Engineer: The target is a PqqD family protein from an unclassified Microbacterium: MTGTAIPHRAEHVAWTAVDGCVYAVSPAGPTPFTVVELSETGSSVWMHIDGTAAVPSIVRRVADEWGVGTDDVAEGVRSFLRQLTDQHLVVWEATIPETSPPAPM

The starting design is an 88-residue minibinder: NPPNRFYLEPVPPSPEMQEIQYLIQKAFAVLALILELKREIKKASGEDREALEEAYNRASEEFQSYLDKLAPLFRKVRRKRRRARKRQ

Computed backbone of the complex, before any changes:
């Protein structure tokens, strides 16, 4: 289902981008709240999380932005989305089945 | 080629980060109030709803005031971190 999974920026995350790096903090995280700096490539991932793009689309867009092949960044993007999830910065839309089964009998 | 690493890290302590942490604590406390008001507004009508909407507007203004203070502080943090990395 990761091929159809759609990440969303978590609600009410406070973030800003300065000189290619995102600074972010989530109200869903534990106190005291932790502000993180995203690497330049991690910030590229963050910028492509729009609540409509599935993971393969995000991988492709990041690869295009950096002028590399999708295989060069796919695992890094997936691992980073997991890091963002662990930091309460990303939540996931309910998965849609890859194929629709026939109507139940 | 991009750096081969997609990562995040906590921002290290600094006077700017102390103020940022304070503002975030205040902003998120107001956010909790805003979210409670939104829930109450959905259930309310008439004068009760109007009073709740006024409180929501005031809380929203306060929240925005904290966010407005955060942006220049983050710019200072970034500038200092860039300078520190260049010296290495």
């Amino acid at each position: 289902m990761t091929g159809t999974a759609i990440p969303h920026r978590a609600e009410h995350v406070a973030w800003t981008a300065v000189d290619g790096c995102v600074y972010a903090v989530s109200p869903a995280g534990p106190t005291p709240f932790t502000v993180v700096e995203l690497s330049e490539t991690g910030s590229s991932v963050w910028m492509h999380i729009d609540g409509t793009a599935a993971v393969p689309s995000i991988v492709r867009r990041v690869a295009d932005e950096w002028g590399v092949g999708t295989d060069d960044v796919a695992e890094g993007v997936r691992s980073f989305l997991r890091q963002l999830t662990d930091q309460h910065l990303v939540v996931w839309e309910a998965t849609i089945p890859e194929t629709s089964p026939p109507a139940p009998m | 080629n991009p750096p081969n690493r997609f990562y995040l890290e906590p921002v290290p302590p600094s006077p700017e980060m102390q103020e940022i942490q304070y503002l975030i604590q205040k902003a998120f406390a107001v956010l909790a109030l805003i979210l409670e008001l939104k829930r109450e507004i959905k259930k309310a009508s008439g004068e009760d709803r109007e009073a709740l909407e006024e409180a929501y507007n005031r809380a929203s203004e306060e929240f925005q005031s904290y966010l407005d203070k955060l942006a220049p502080l983050f710019r200072k943090v970034r500038r200092k971190r860039r300078r520190a990395r260049k010296r290495q």

How does it sit?

Analyst: Every structure and binding outcome here is computed, and none is measured. Binder Phe6 lies between target helices, against Val45, Val77 and Phe80, while binder Leu8 touches target Val36, Leu38 and Phe80. The binder's backbone pairs with target Val35, Glu37 and Ser39. Its first helix covers target Val25, Pro27 and Phe33, and its second presents arginines to target Asp19 and Glu37.

Engineer: If the R75S, R81Y variant were made, would it lose grip on the target?

Analyst: Yes, its predicted grip loosens. Serine scarcely reaches target Val18, where binder Arg75 rests. Tyrosine cannot replace binder Arg81's salt bridge to target Glu37, and binder Arg85 loses its bridge too.

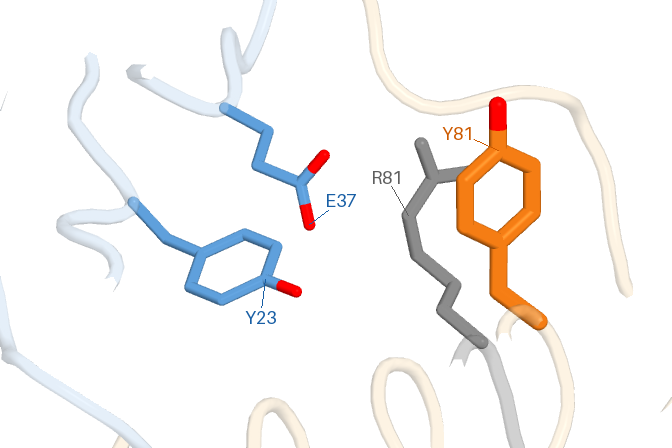
R81Y near target Tyr23 and Glu37, with the old side chain gray, the new one orange and target residues blue. In every panel, a dashed line is a polar contact in that particular model; some don't hold up in repeat predictions, and the text doesn't count them.

Engineer: Assuming E9R with L31F were built, would it beat the working design?

Analyst: Probably not; it is predicted to fall short. Arginine keeps the backbone pairing with target Glu37 and removes a like-charge pair. However, phenylalanine loses leucine's contact with target Pro27, and binder Ile24 leaves target Phe33, which may outweigh that relief.

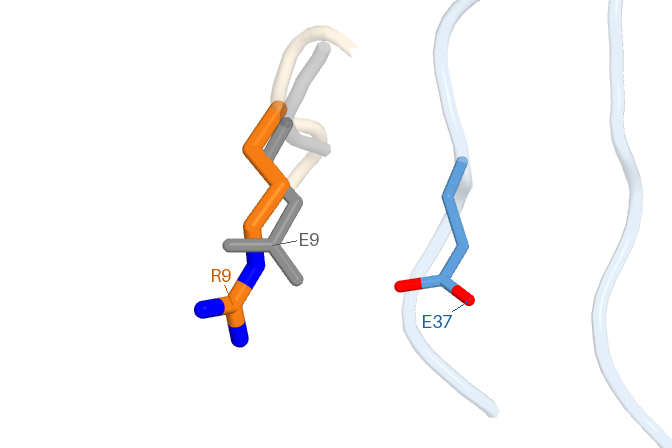
E9R beside target Glu37.

Engineer: Would L8Y with P10G be worth keeping?

Analyst: No, predicted binding declines sharply. Tyrosine keeps leucine's contacts and adds a hydrogen bond to target Gln87, but glycine gives up proline's packing against target Thr34. Binder Val11 also loses its backbone bond to target Val35, so added flexibility may fray the strand.

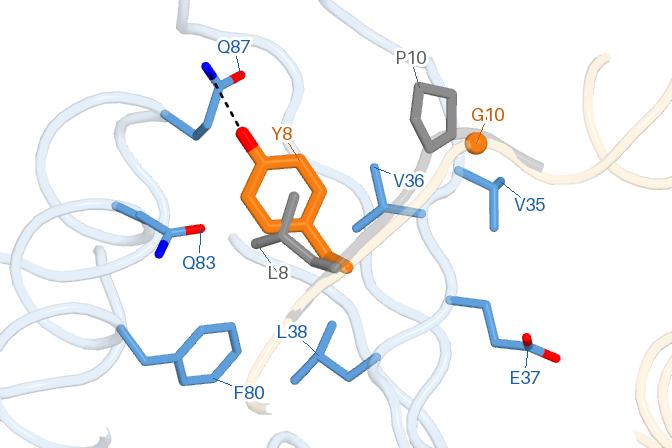
L8Y and P10G near target Val35, Val36, Phe80 and Gln87.

Engineer: Is binding diminished in the L8V, R82A variant?

Analyst: Yes, the prediction has it diminished. The shorter valine still touches target Val36, Leu38 and Phe80, but stops packing against Gln83 and Gln87, despite a backbone hydrogen bond to Gln83. Alanine removes a salt bridge to target Asp19. Either loss could matter.

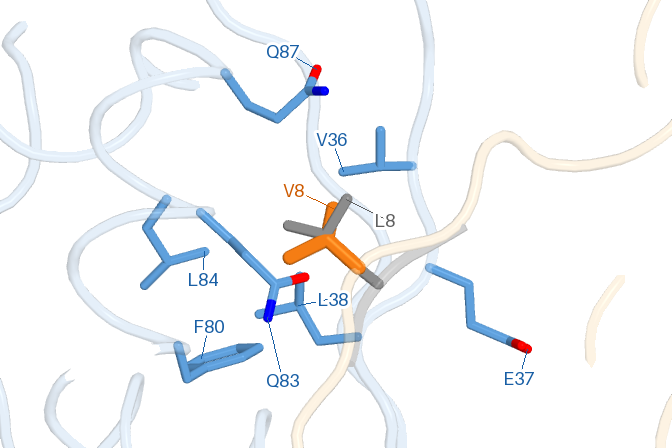
L8V among target Val36, Leu38, Phe80 and Gln83.

Engineer: Can F6L with L8H out-bind the working design?

Analyst: No, it is predicted to fall far short. No reliable pose emerges, so the new contacts are unknown. Shrinking one hydrophobic side chain and making the other polar plausibly undermines the packing around target Phe80.

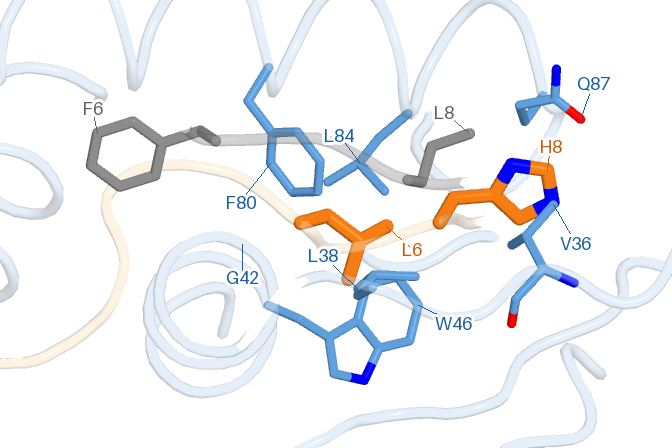
F6L and L8H overlaid on the working design's pose, near target Leu38, Gly42 and Phe80.

Engineer: Would a variant with L31I and R78E lose grip?

Analyst: Yes, its modelled grip loosens greatly. Isoleucine preserves the contacts with target His12 and Pro27. Glutamate loses arginine's hydrogen bonds to the backbone of target Val18 and Asp19 and brings negative charge near that aspartate, making it the likelier cause.

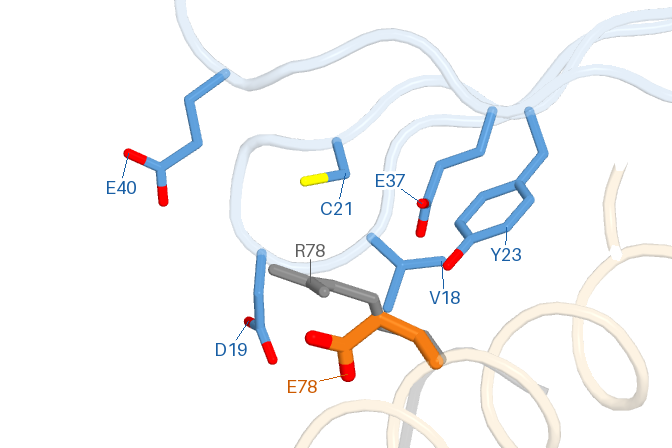
R78E near target Val18, Asp19, Cys21 and Tyr23.

Engineer: If built, would R81Q with R82F beat the working design?

Analyst: Probably not; weaker binding is expected. The salt bridges these positions make to target Glu37 and Asp19 disappear, as do binder Arg78's hydrogen bonds to the target backbone. Neutral side chains seem less suited to this acidic patch.

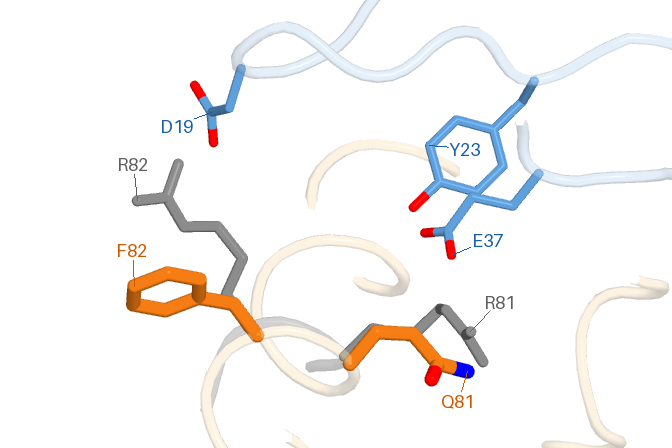
R81Q and R82F near target Asp19, Tyr23 and Glu37.

Engineer: If R5E and L8P were adopted, would they be worth keeping?

Analyst: No, computed binding declines. Binder position 5 keeps its backbone bond to target Thr41 and adds one to Ser39. Proline picks up target Leu84 but loses Leu38 and Gln87, and its constrained backbone may suit a strand poorly.

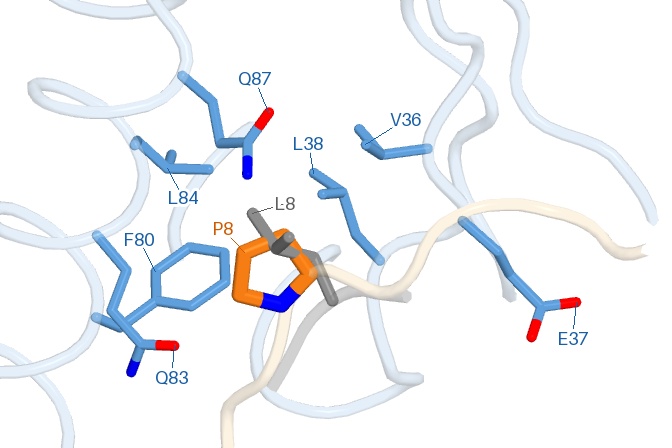
L8P among target Val36, Leu38, Phe80 and Leu84.

Engineer: Is binding diminished with P3L and L35R?

Analyst: No, predicted binding is about the same. Leucine packs against target Trp66 and Val68, where proline only grazes the surface, while arginine gives up close packing with target His12. The effects may cancel, and the starting sequence remains the working design.

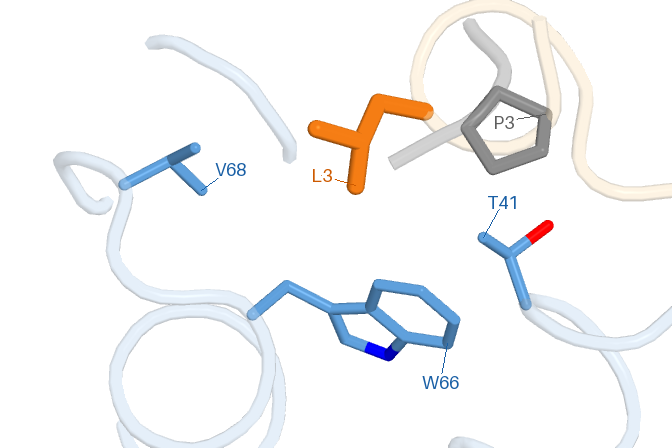
P3L near target Thr41, Trp66 and Val68.

Engineer: Can F6Q with R81L out-bind it?

Analyst: No, it falls far short in the prediction. Its placement is uncertain, but polar glutamine probably suits the hydrophobic pocket poorly, and leucine cannot form arginine's salt bridge to target Glu37.

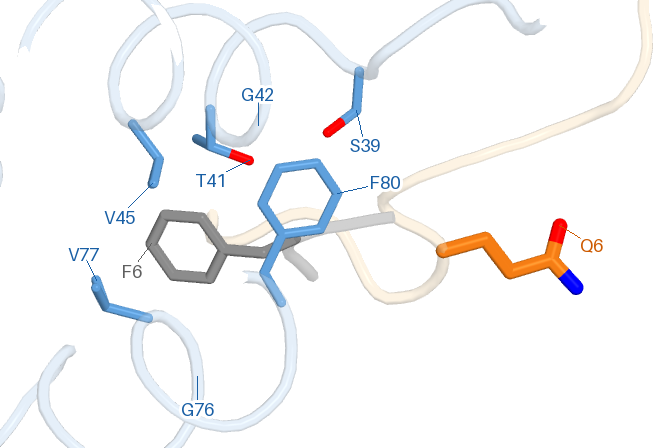
F6Q overlaid on the working design's pose, near target Val45, Val77 and Phe80.

Engineer: Would F6H with R85K loosen the grip?

Analyst: Yes, the predicted grip loosens greatly, with no dependable pose to inspect. Lysine retains the positive charge that pairs with target Glu37, so suspicion falls on histidine, a smaller and more polar ring than phenylalanine.

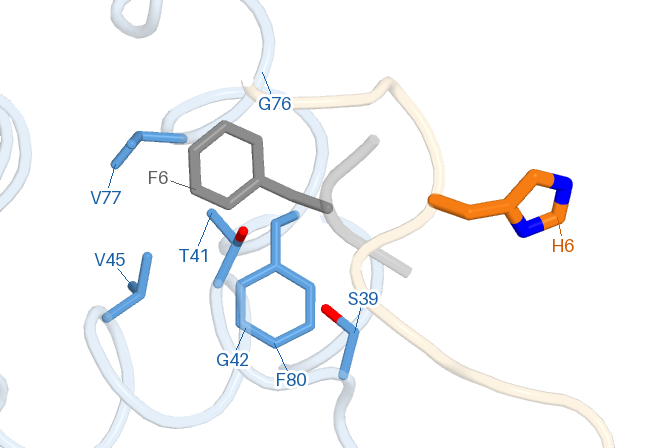
F6H near target Thr41, Val45, Val77 and Phe80.

Engineer: Assuming Y7E with V11L were built, would it beat the working design?

Analyst: Most likely, yes; predicted binding improves, and this becomes the working design. Glutamate loses tyrosine's packing against target Ser39 but keeps the backbone bonds. Leucine holds target Tyr23 and Val35 while releasing Val36 and Glu37. Elsewhere, binder Phe6 gains target Gly42, and binder Gln21 packs against target Pro32 and Phe33. Other contacts vanish, so the cause is unclear.

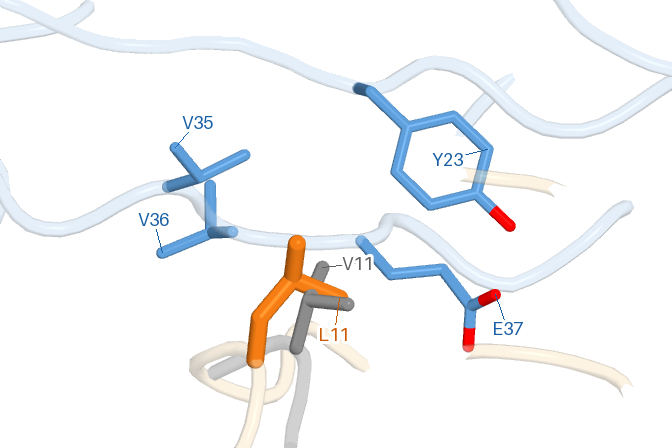
V11L beside target Tyr23, Val35, Val36 and Glu37.

Engineer: Would F6L with R78H be worth adding?

Analyst: No, modelled binding declines. Leucine stays in the pocket but loses target Gly42, Val45, Val62 and Val73, suggesting it underfills the space. Histidine trades arginine's bonds to the backbone of target Val18 and Asp19 for more packing and a hydrogen bond to target Tyr23.

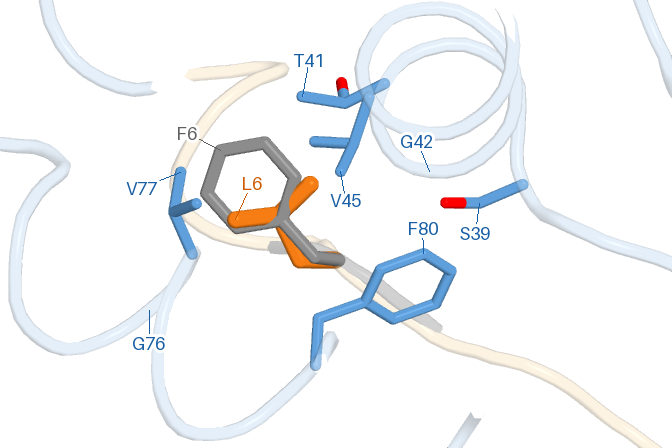
F6L among target Gly42, Val45, Val77 and Phe80.

Engineer: Is binding diminished in the F6E, I24V variant?

Analyst: Yes, greatly, according to the prediction. Valine keeps isoleucine's contacts with target Val25 and Phe33. Glutamate loses the target valines lining the pocket, and placing a charge in such nonpolar surroundings is probably costly.

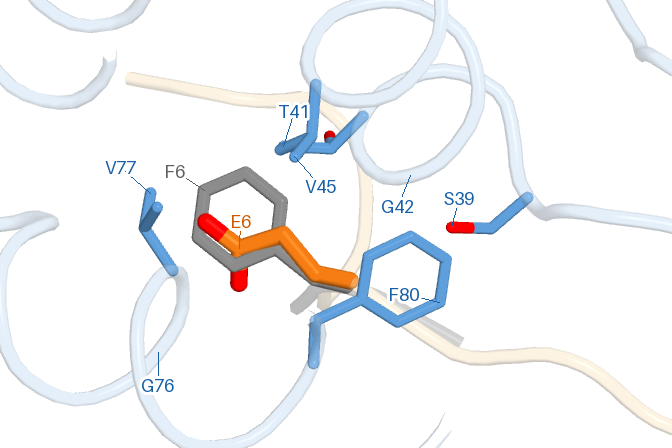
F6E near target Gly42, Val45, Val77 and Phe80.

Engineer: Can P3W with R81V out-bind the working design?

Analyst: No, it is expected to fall far short. Tryptophan keeps target Trp66 and adds Val68, but valine forfeits the salt bridge to target Glu37. That fits the other variants lacking binder Arg81, though the contacts hardly explain so large a drop.

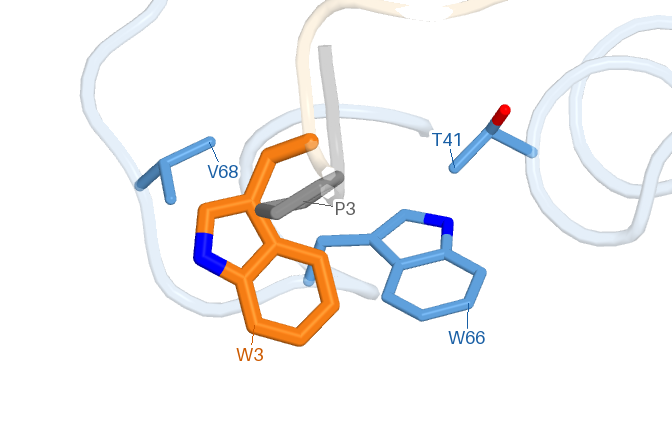
P3W near target Thr41, Trp66 and Val68.

Engineer: If the F28L, L35V variant were made, would it lose grip?

Analyst: No, its predicted grip tightens, and both edits join the working design. Binder Leu28 keeps target Val25, Pro27 and Phe33 but releases Ala14 and Ser26, and binder Val35 still touches target Glu11 and His12. Binder Leu31 gains target Val13 and Ala14, while binder Ile24 gains target Val35. Smaller side chains may let the helix settle closer, though neither edit is isolated.

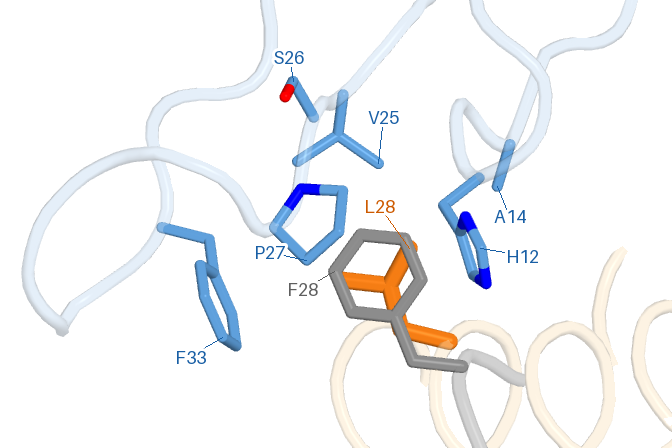
F28L among target Ala14, Val25, Pro27 and Phe33.

Engineer: Would I20L with R78P beat that design?

Analyst: Probably not; it is predicted to fall far short, without a trustworthy pose. Both original residues only brush the target in the working design, so lost contacts explain little. Proline may disrupt the binder's second helix.

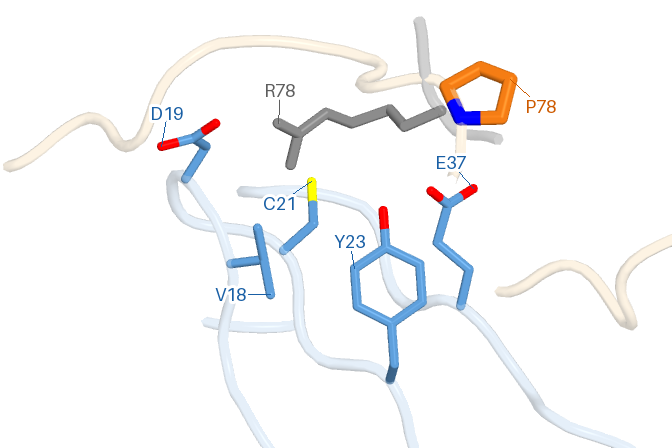
R78P near target Val18, Asp19, Cys21 and Tyr23.

Engineer: Would R39Y with F74M be worth keeping?

Analyst: No, computed binding declines steeply, and the pose is unresolved. The edits remove a salt bridge to target Glu11 and an aromatic ring lying against target Thr16, Tyr23 and Val35. Either could be responsible.

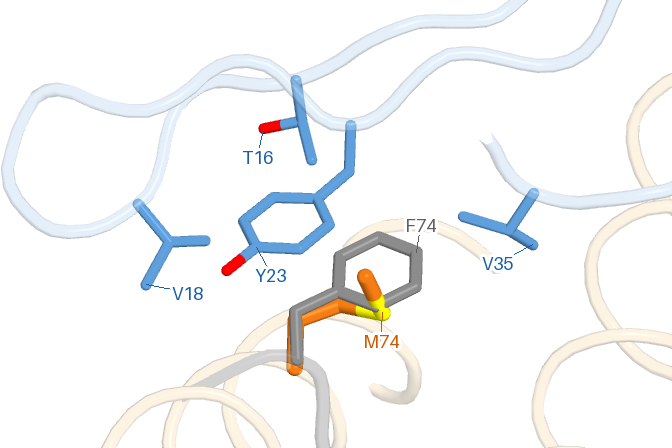
F74M near target Thr16, Val18, Tyr23 and Val35.

Engineer: Is binding diminished with R5K and E9Q?

Analyst: No, it is predicted to be about even, so the working design stays. Both positions keep their backbone bonds, lysine to target Ser39 and Thr41, and glutamine to target Glu37. Removing the like charge there brings no evident gain.

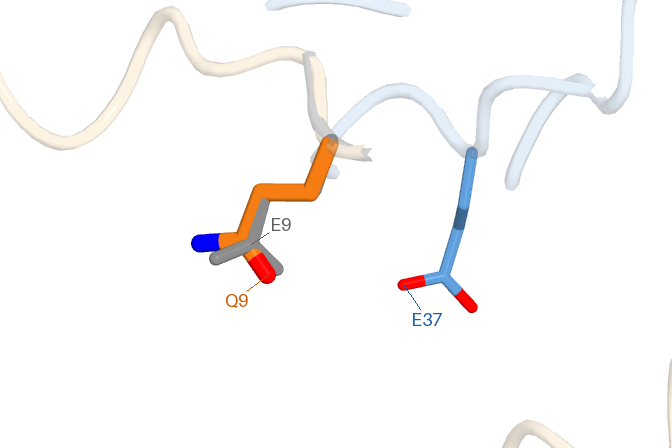
E9Q beside target Glu37.

Engineer: Which design is best overall?

Analyst: The one carrying Y7E, V11L, F28L and L35V, which has a confidently modelled interface and is predicted to bind far better than the start: NPPNRFELEPLPPSPEMQEIQYLIQKALAVLALIVELKREIKKASGEDREALEEAYNRASEEFQSYLDKLAPLFRKVRRKRRRARKRQ

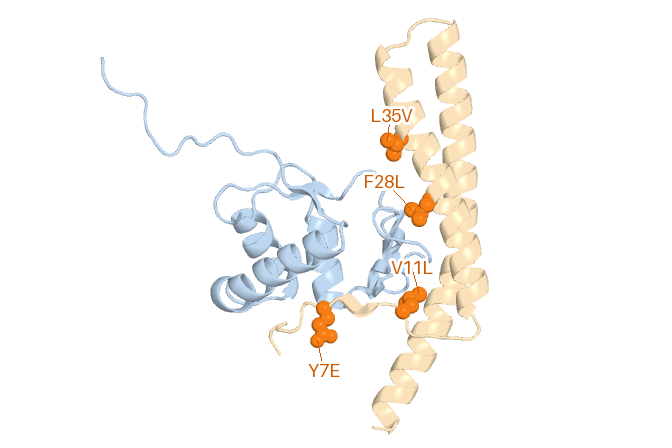
The final complex, with the target pale blue, the binder pale orange and side chains that differ from the start as orange spheres.

Engineer: What does this target want from a binder?

Analyst: The edits come in pairs, so individual preferences are inferences. The predictions favor phenylalanine at binder position 6, filling the target's hydrophobic pocket, and leucine at 8. They favor intact backbone pairing through binder positions 7, 9 and 11, with proline at 10, while positions 5, 7, 9 and 11 accept some side-chain changes.

On the binder's first helix, they favor moderate aliphatic residues: Ile24, Leu28, Leu31 and Val35. On the second, they favor positive charge facing target Asp19 and Glu37, especially binder Arg81. Binder Phe74 and Arg39 also look worth retaining, on thinner evidence. The things to avoid are smaller or polar residues at binder position 6, glycine or a new proline in the strand, an acid or proline at 78, and loss of the charge at 81.